The target was an IraD/Gp25-like domain-containing protein, possibly a single domain of it: MKNDYATSVYWQPALNRPGERVSGLADIAQSMRIILGTPCGADLHRPDFGSNLYRYLDMPTEQAIPHVVRETVDALRRWEPRMQLLEVKPRAEAEHLWLRIRWQPITDGAPQMTEVAWR

The starting binder was an 86-residue helical minibinder: SDENWKKINELVKELDEVKKEMEELVPQGKPGGIEILKKKLDELKEKLYEAIYVLYESGDGDPEMADIMASSLGSIIEEIEELYRD

This is the structural model for those sequences.
């Protein structure tokens, strides 16, 4: 049976299995994308799951940052406790907007950067 | 408090306006206007970090929020400073 630990990052130094360590970090990153990309109320079984980031899509990017930071901290604090958030910055690239999120595993680990689709 | 968040939002709006004006003036090489914007930026930095510090000290203080807000908004300030740093 594969490792079912929600905190597989805790095993990284002891196991020295890069594939499983990457899987644990990738799992956290995927969870973050789901939380931030799911409008609150969209999951009928869990109406408070997700975030309200969608409310700021039409605001000028730089002016949105305080709102985006507050909402991202609040949502991830509630739904993804395995990571510590370091920085949230919107980034424009062509006709796409992304959130560049710097974070680290709550255990001793290197900072990570995850991009989440914003619009 | 809601009033402190309104102040942060207003300061960020002013910061964005300074960024846009700086982006216009720097390529034109207009040092007098650039110096005026640098002064505005310095004033906004002080007010912004003071308002962020209130997030530590308010009745419902949130040090994690304050740290992330400072880092995220500090990145904007650094981007503006890069426009004219030489």
């Amino acid at each position: 049976m594969k490792n079912d630990y929600a905190t597989s990052v805790y095993w990284q130094p002891a196991l020295n299995r890069p594939g499983e360590r990457v899987s644990g970090l990738a799992d956290i990153a995927q969870s973050m994308r789901i939380i931030l990309g799911t409008p609150c109320g969209a999951d009928l079984h869990r109406p408070d799951f997700g975030s309200n980031l969608y409310r700021y899509l039409d605001m000028p990017t730089e002016q949105a940052i305080p709102h985006v930071v507050r909402e991202t901290v609040d949502a991830l604090r509630r739904w993804e406790p395995r990571m510590q958030l370091l920085e949230v910055k919107p980034r424009a690239e062509a006709e796409h907007l992304w959130l560049r999120i710097r974070w680290q595993p709550i255990t001793d680990g290197a900072p990570q950067m995850t991009e989440v689709a914003w619009r | 408090s809601d009033e402190n968040w309104k102040k942060i939002n207003e300061l960020v709006k002013e910061l964005d306006e300074v960024k846009k004006e700086m982006e216009e003036l720097v390529p034109q090489g207009k040092p007098g206007g650039i110096e005026i914007l640098k002064k505005k930026l310095d004033e906004l930095k002080e007010k912004l970090y003071e308002a962020i510090y209130v997030l530590y000290e308010s009745g419902d203080g949130d040090p994690e929020m304050a740290d992330i807000m400072a880092s995220s908004l500090g990145s904007i300030i650094e981007e503006i400073e890069e426009l004219y740093r030489d």

The site on the target combined a helical stretch from E62 to R77 with a strand from L85 to K89. It offered nonpolar surface at I65, P66, V69 and V73, flanked by charged residues such as E62, R70, D74 and R77. The binder met it mainly with helices 1 and 3.

All structures here were modeled, so every effect on binding is a prediction and not a measurement. Each design was built on, and compared with, the best one so far, called the template. Replacements always refer to the binder.

The first design, M65E/E79D, ranked worse than the starting template. In helix 3, M65 had packed against target R70 and V73. Glutamate formed a salt bridge with R70, but lost V73 and sat near the like charge of target D74. The shorter D79 kept the salt bridge to target K89. With both replacements made together, neither could be assigned the loss.

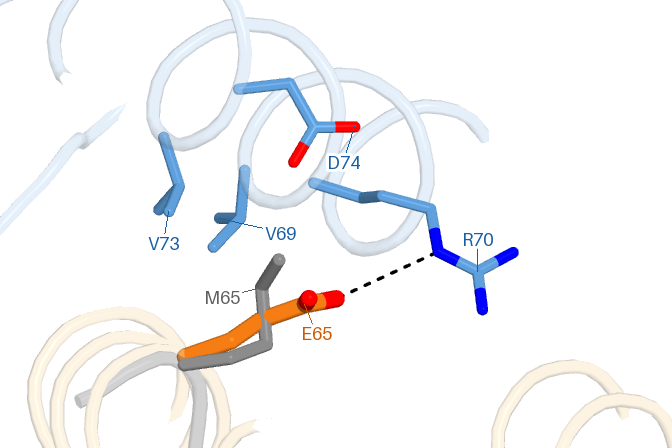
M65E beside target V69, R70, V73 and D74, with the old side chain in gray, the new one in orange and target residues in blue. Here and below, any dashes link polar atoms that lie close in one sampled model; the text goes by what most predictions agree on, which may be fewer bonds.

W5F left computed binding about level. The tryptophan in helix 1 had rested on target R70, and phenylalanine touched P66 and H67 as well. Either aromatic ring seemed adequate here, and the additional contacts brought no clear gain.

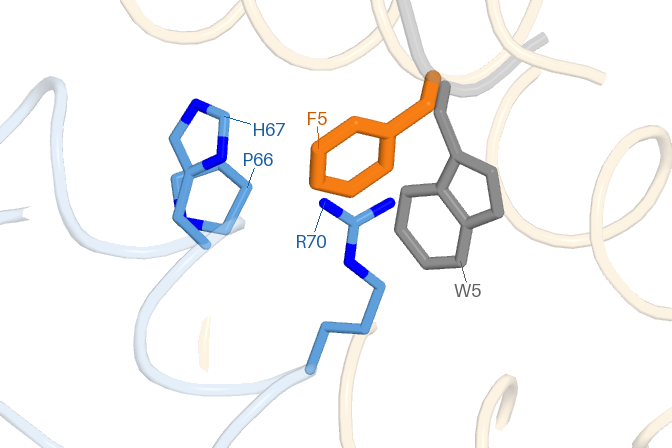
W5F with target P66, H67 and R70.

With E64D, computed binding went down. E64, in helix 3, had formed a salt bridge with target R77, whereas aspartate made no steady contact with the target. The charge was the same, so the likely problem was reach: aspartate is shorter by one methylene group.

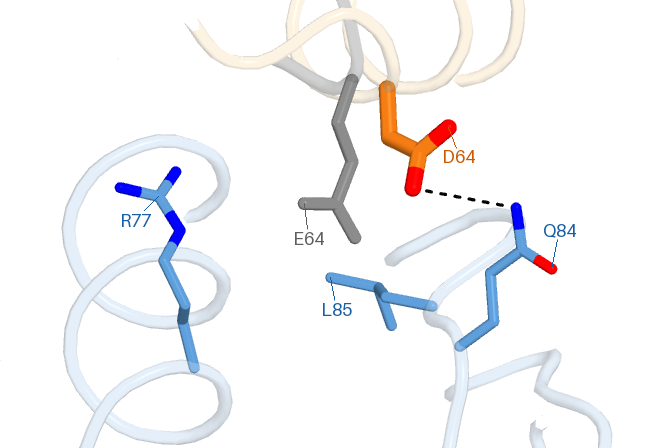
E64D near target R77, Q84 and L85.

V12L came out far behind in the prediction. Valine and leucine both packed on target P66 from helix 1, but binder D16 lost its packing and hydrogen bond with target Q63. Leucine may have fitted awkwardly, although the contacts did not account for so large a drop.

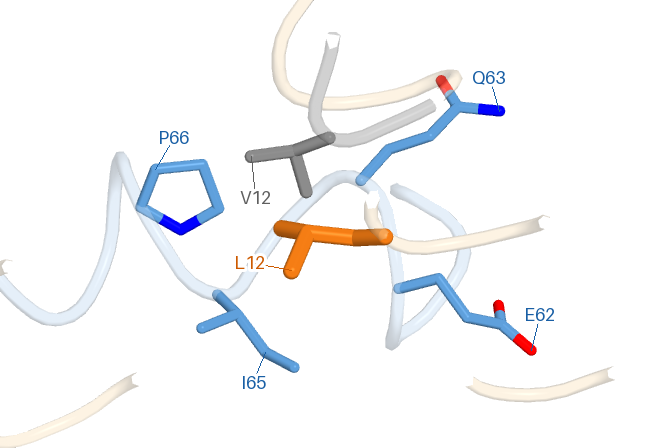
V12L among target E62, Q63, I65 and P66.

The pair W5F/V12M ranked about even with the template. F5 again spread across target P66, H67 and R70, and M12 took over the contact with P66. D16 lost its hold on target Q63 here too, so that loss was a poor explanation for the leucine result. Size alone was no better. Perhaps unbranched methionine could adapt where leucine could not, though F5 might also have compensated.

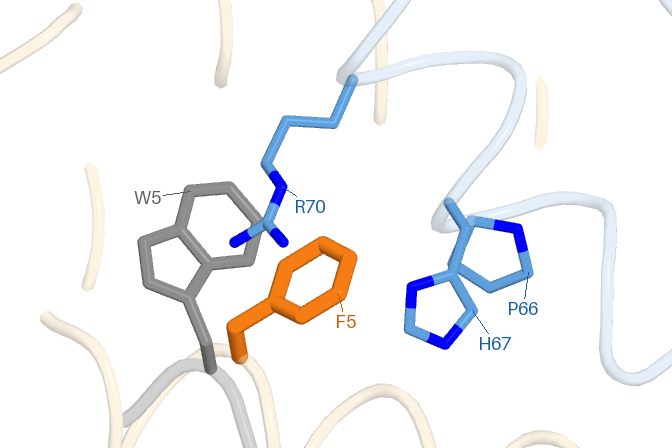
The W5F replacement beside target P66, H67 and R70.

N9M was computed to be roughly neutral. Asparagine in helix 1 had only grazed target P66 and H67, and methionine packed against both. Filling this space was tolerated but not enough to change the template.

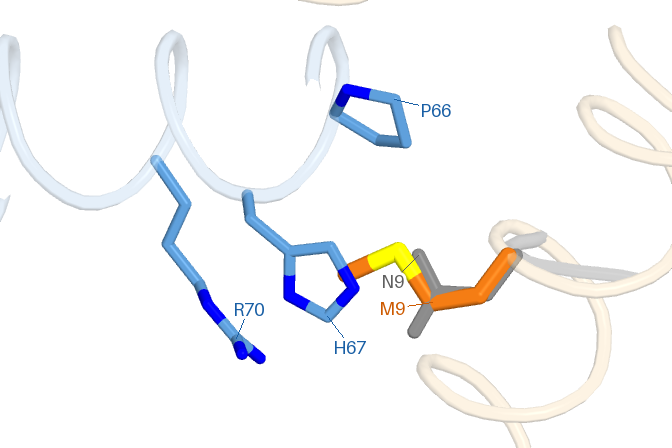
N9M next to target P66, H67 and R70.

For K19M/L73E, computed binding went down steeply. In helix 1, methionine replaced the salt bridge to target E62 with simple packing. In helix 3, leucine had packed on target I65, while glutamate hardly reached I65 or P66. A carboxylate is costly to strip of water beside nonpolar residues, which made L73E a plausible culprit, but it was not tested alone.

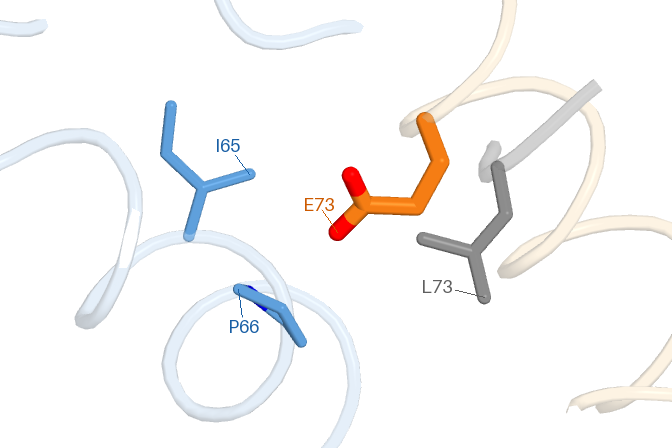
L73E facing target I65 and P66.

D16F/L44I came out neither ahead nor behind. D16 had packed on target E62 and Q63 and hydrogen-bonded to Q63; phenylalanine lay against E62 and I65 instead. Position 44, in helix 2, had no lasting target contact with either side chain. The salt bridge from binder K19 to target E62 also disappeared, suggesting that it was dispensable, at least with the new ring present.

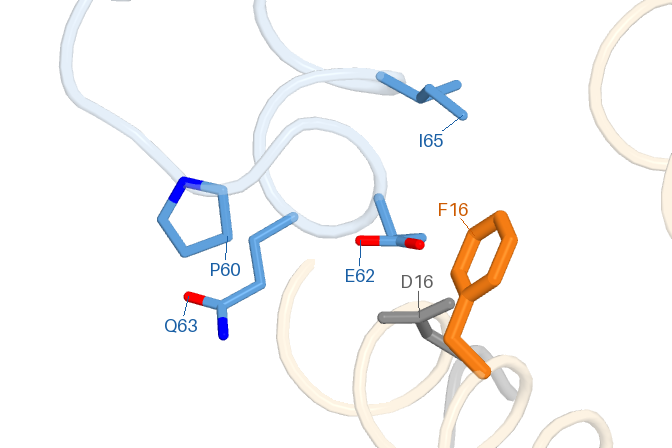
D16F with target P60, E62, Q63 and I65.

E64D/S72N was computed to be strongly unfavorable. The model could not place this binder reliably, so its new contacts were unknown. In the template, S72 of helix 3 had hydrogen-bonded to the backbone of target V88, and E64 had paired with target R77. E64D alone had done less harm, hinting that the larger asparagine disturbed the close approach to the strand.

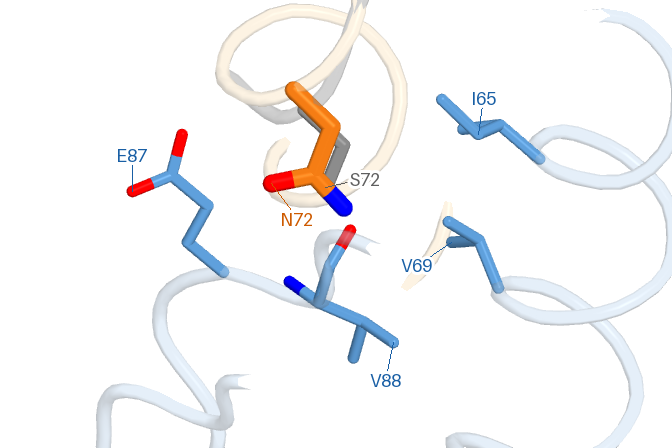
S72N, laid onto the earlier design's pose, with target I65, V69, E87 and V88.

Y49D/I76Y came out ahead in the prediction and became the template. In helix 3, I76 had packed on target I65, and the larger tyrosine covered both I65 and E62. A ring with a polar tip plausibly suited this border between nonpolar and charged surface. Position 49, in helix 2, made no steady target contact before or after. That made I76Y the likelier contributor, though an indirect effect of Y49D could not be excluded.

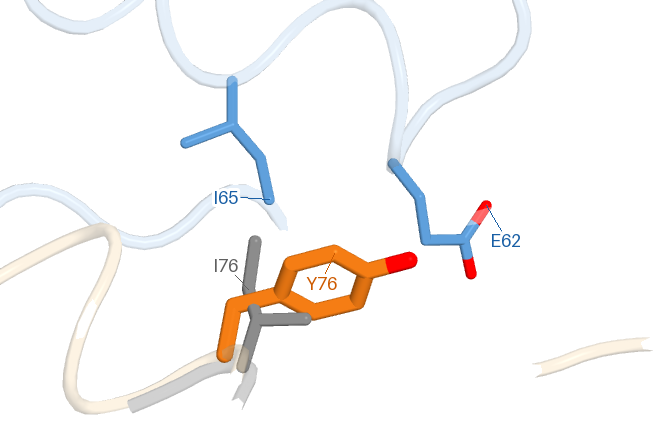
I76Y against target E62 and I65.

On this template, W5E/V12F ranked much worse. E5 kept the packing on target R70 and added a salt bridge. V12 had touched target Q63 and P66, whereas phenylalanine met E62, I65 and P66, and binder I8 lost its contact with P66. The rigid ring may have crowded helix 1, or the loss of the aromatic at position 5 may have been costly; this design could not separate the two.

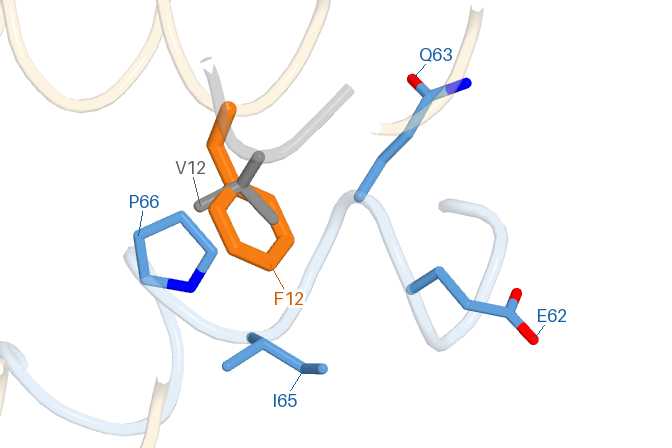
V12F among target E62, Q63, I65 and P66.

Computed binding barely moved with S72T. Threonine preserved serine's hydrogen bond to the backbone of target V88 and added packing on V69. The position apparently had room for a methyl group when the hydroxyl was kept.

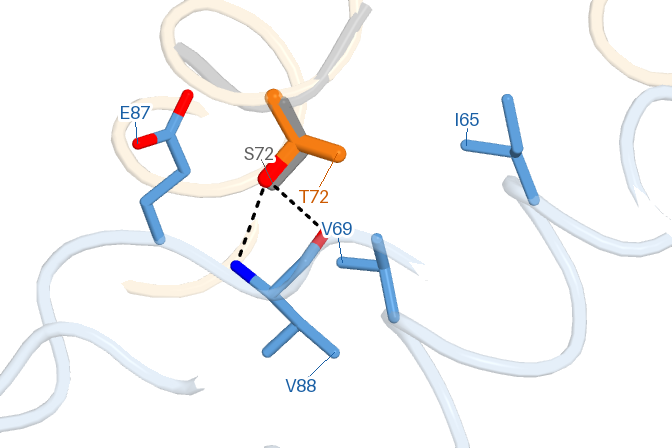
S72T with target I65, V69, E87 and V88.

E50K was about equal to the template by the score. Neither residue at this helix 2 position held a contact with the target, which probably explained why even a charge reversal mattered so little.

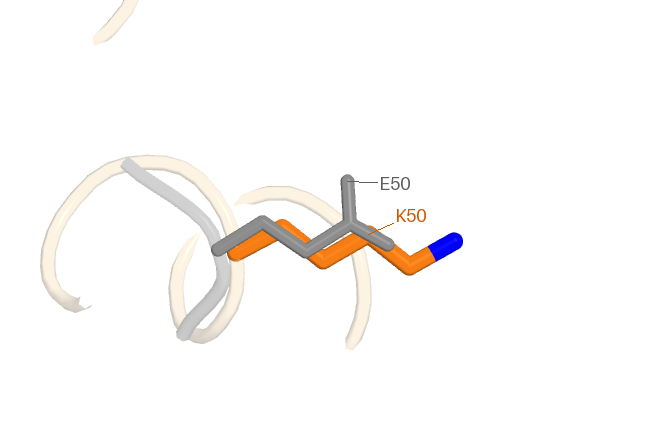
E50K, with no target residue close enough to be drawn.

W5E/S72N was far inferior by the score. It removed the ring that had rested on target R70 and the hydroxyl that had bonded to target V88, and no dependable pose emerged. Both designs containing S72N had now behaved this way, while W5E had allowed a pose when paired with V12F. Suspicion therefore fell on asparagine, although it was never tried by itself.

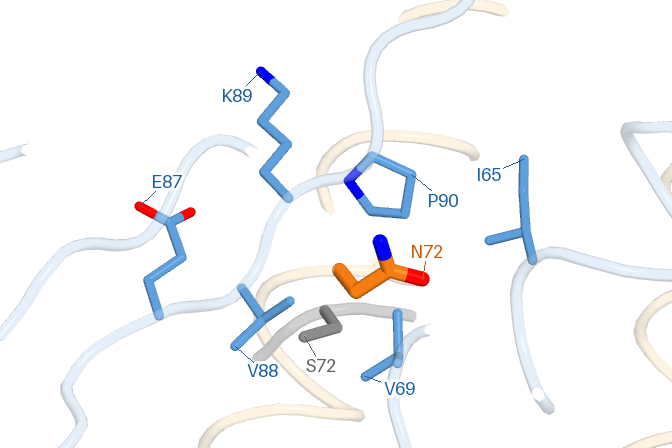
S72N near target I65, V69, E87, V88, K89 and P90.

M65L made little difference to computed binding. Leucine retained methionine's packing on target R70 and V73 and added V69. One nonpolar side chain seemed to serve about as well as the other.

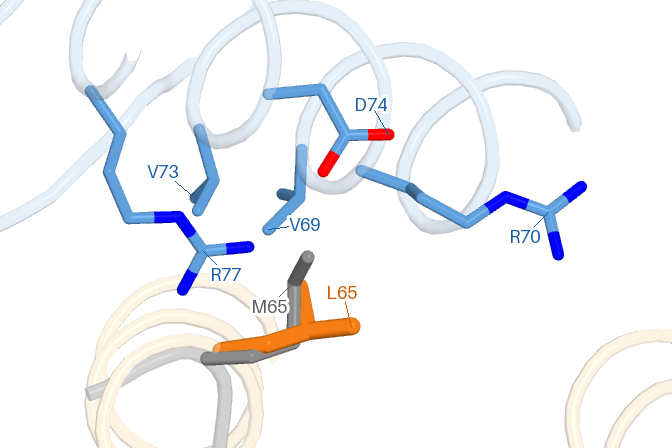
M65L with target V69, R70, V73, D74 and R77.

K13R also ranked level with the template. Lysine and arginine, both long and positively charged, packed on target Q63 from helix 1, and arginine found no new partner.

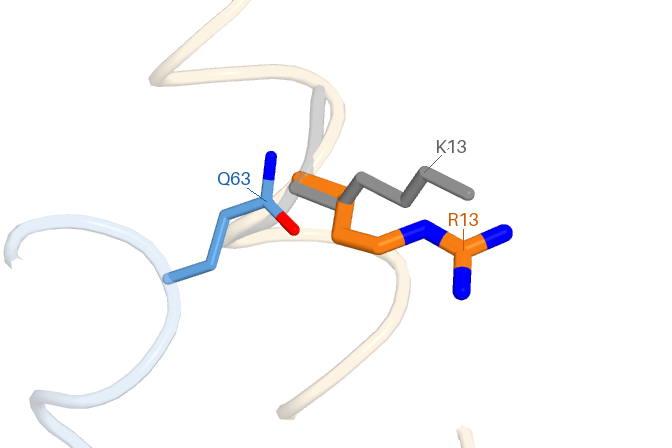
K13R beside target Q63.

M65E, made alone, was computed to be favorable and was carried forward. Glutamate gave up methionine's contact with target V73, but still packed on R70 and formed a salt bridge with it, apparently outweighing the nearby negative charge of target D74. Binder W5 also gained packing on target P66 and H67, and binder N9 on P66. M65E had been part of the first design, which ranked worse, so either E79D had been responsible there or glutamate's benefit depended on the newer template.

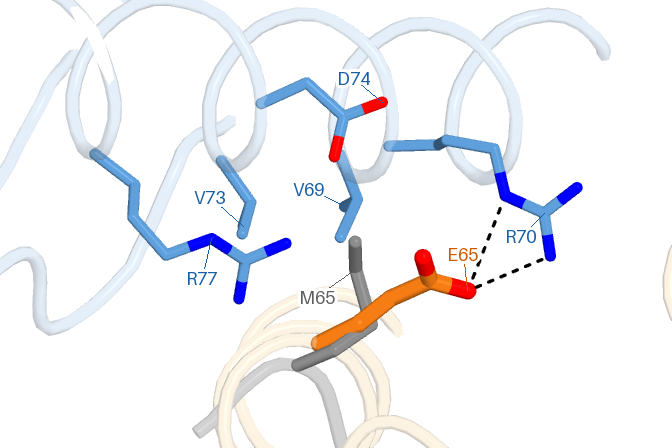
M65E with target V69, R70, V73, D74 and R77.

This design, carrying Y49D/M65E/I76Y, was the best overall. It ranked better than the starting binder, and its interface was predicted with confidence.

Its sequence was: SDENWKKINELVKELDEVKKEMEELVPQGKPGGIEILKKKLDELKEKLDEAIYVLYESGDGDPEEADIMASSLGSYIEEIEELYRD

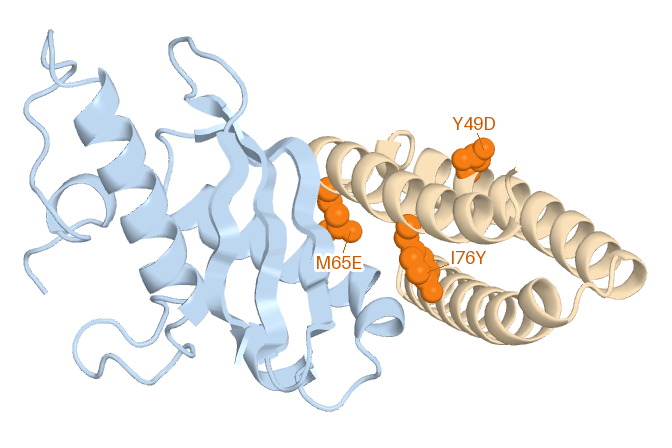
The final complex, with the target in pale blue, the binder in pale orange and the side chains that differ from the start as orange spheres.

Taken together, the predictions favored a nonpolar center bordered by well-placed charges. Binder I8, V12, I68, M69 and L73 covered target I65, P66, V69 and V73, although I8, I68 and M69 were never varied. Tyrosine at binder position 76 extended that cover to target E62 and was favored together with Y49D. Position 5 accepted either tryptophan or phenylalanine against target R70, and position 12 suited valine, with methionine tolerated alongside W5F.

At the edges, the predictions favored glutamate at binder positions 64 and 65, long enough to pair with target R77 and R70. Along the target strand, they favored a small hydroxyl side chain at binder position 72, serine or threonine, for the backbone of V88, while binder S75 and E79 engaged target E87 and K89. Binder positions 9, 13, 16, 44 and 50 tolerated the replacements tried, without a predicted gain.

The clearest things to avoid, by these predictions, were leucine at binder position 12 and aspartate at 64, each unfavorable on its own. S72N, L73E, K19M, W5E, V12F and E79D appeared only in unfavorable pairs and deserved caution, with their individual effects unresolved.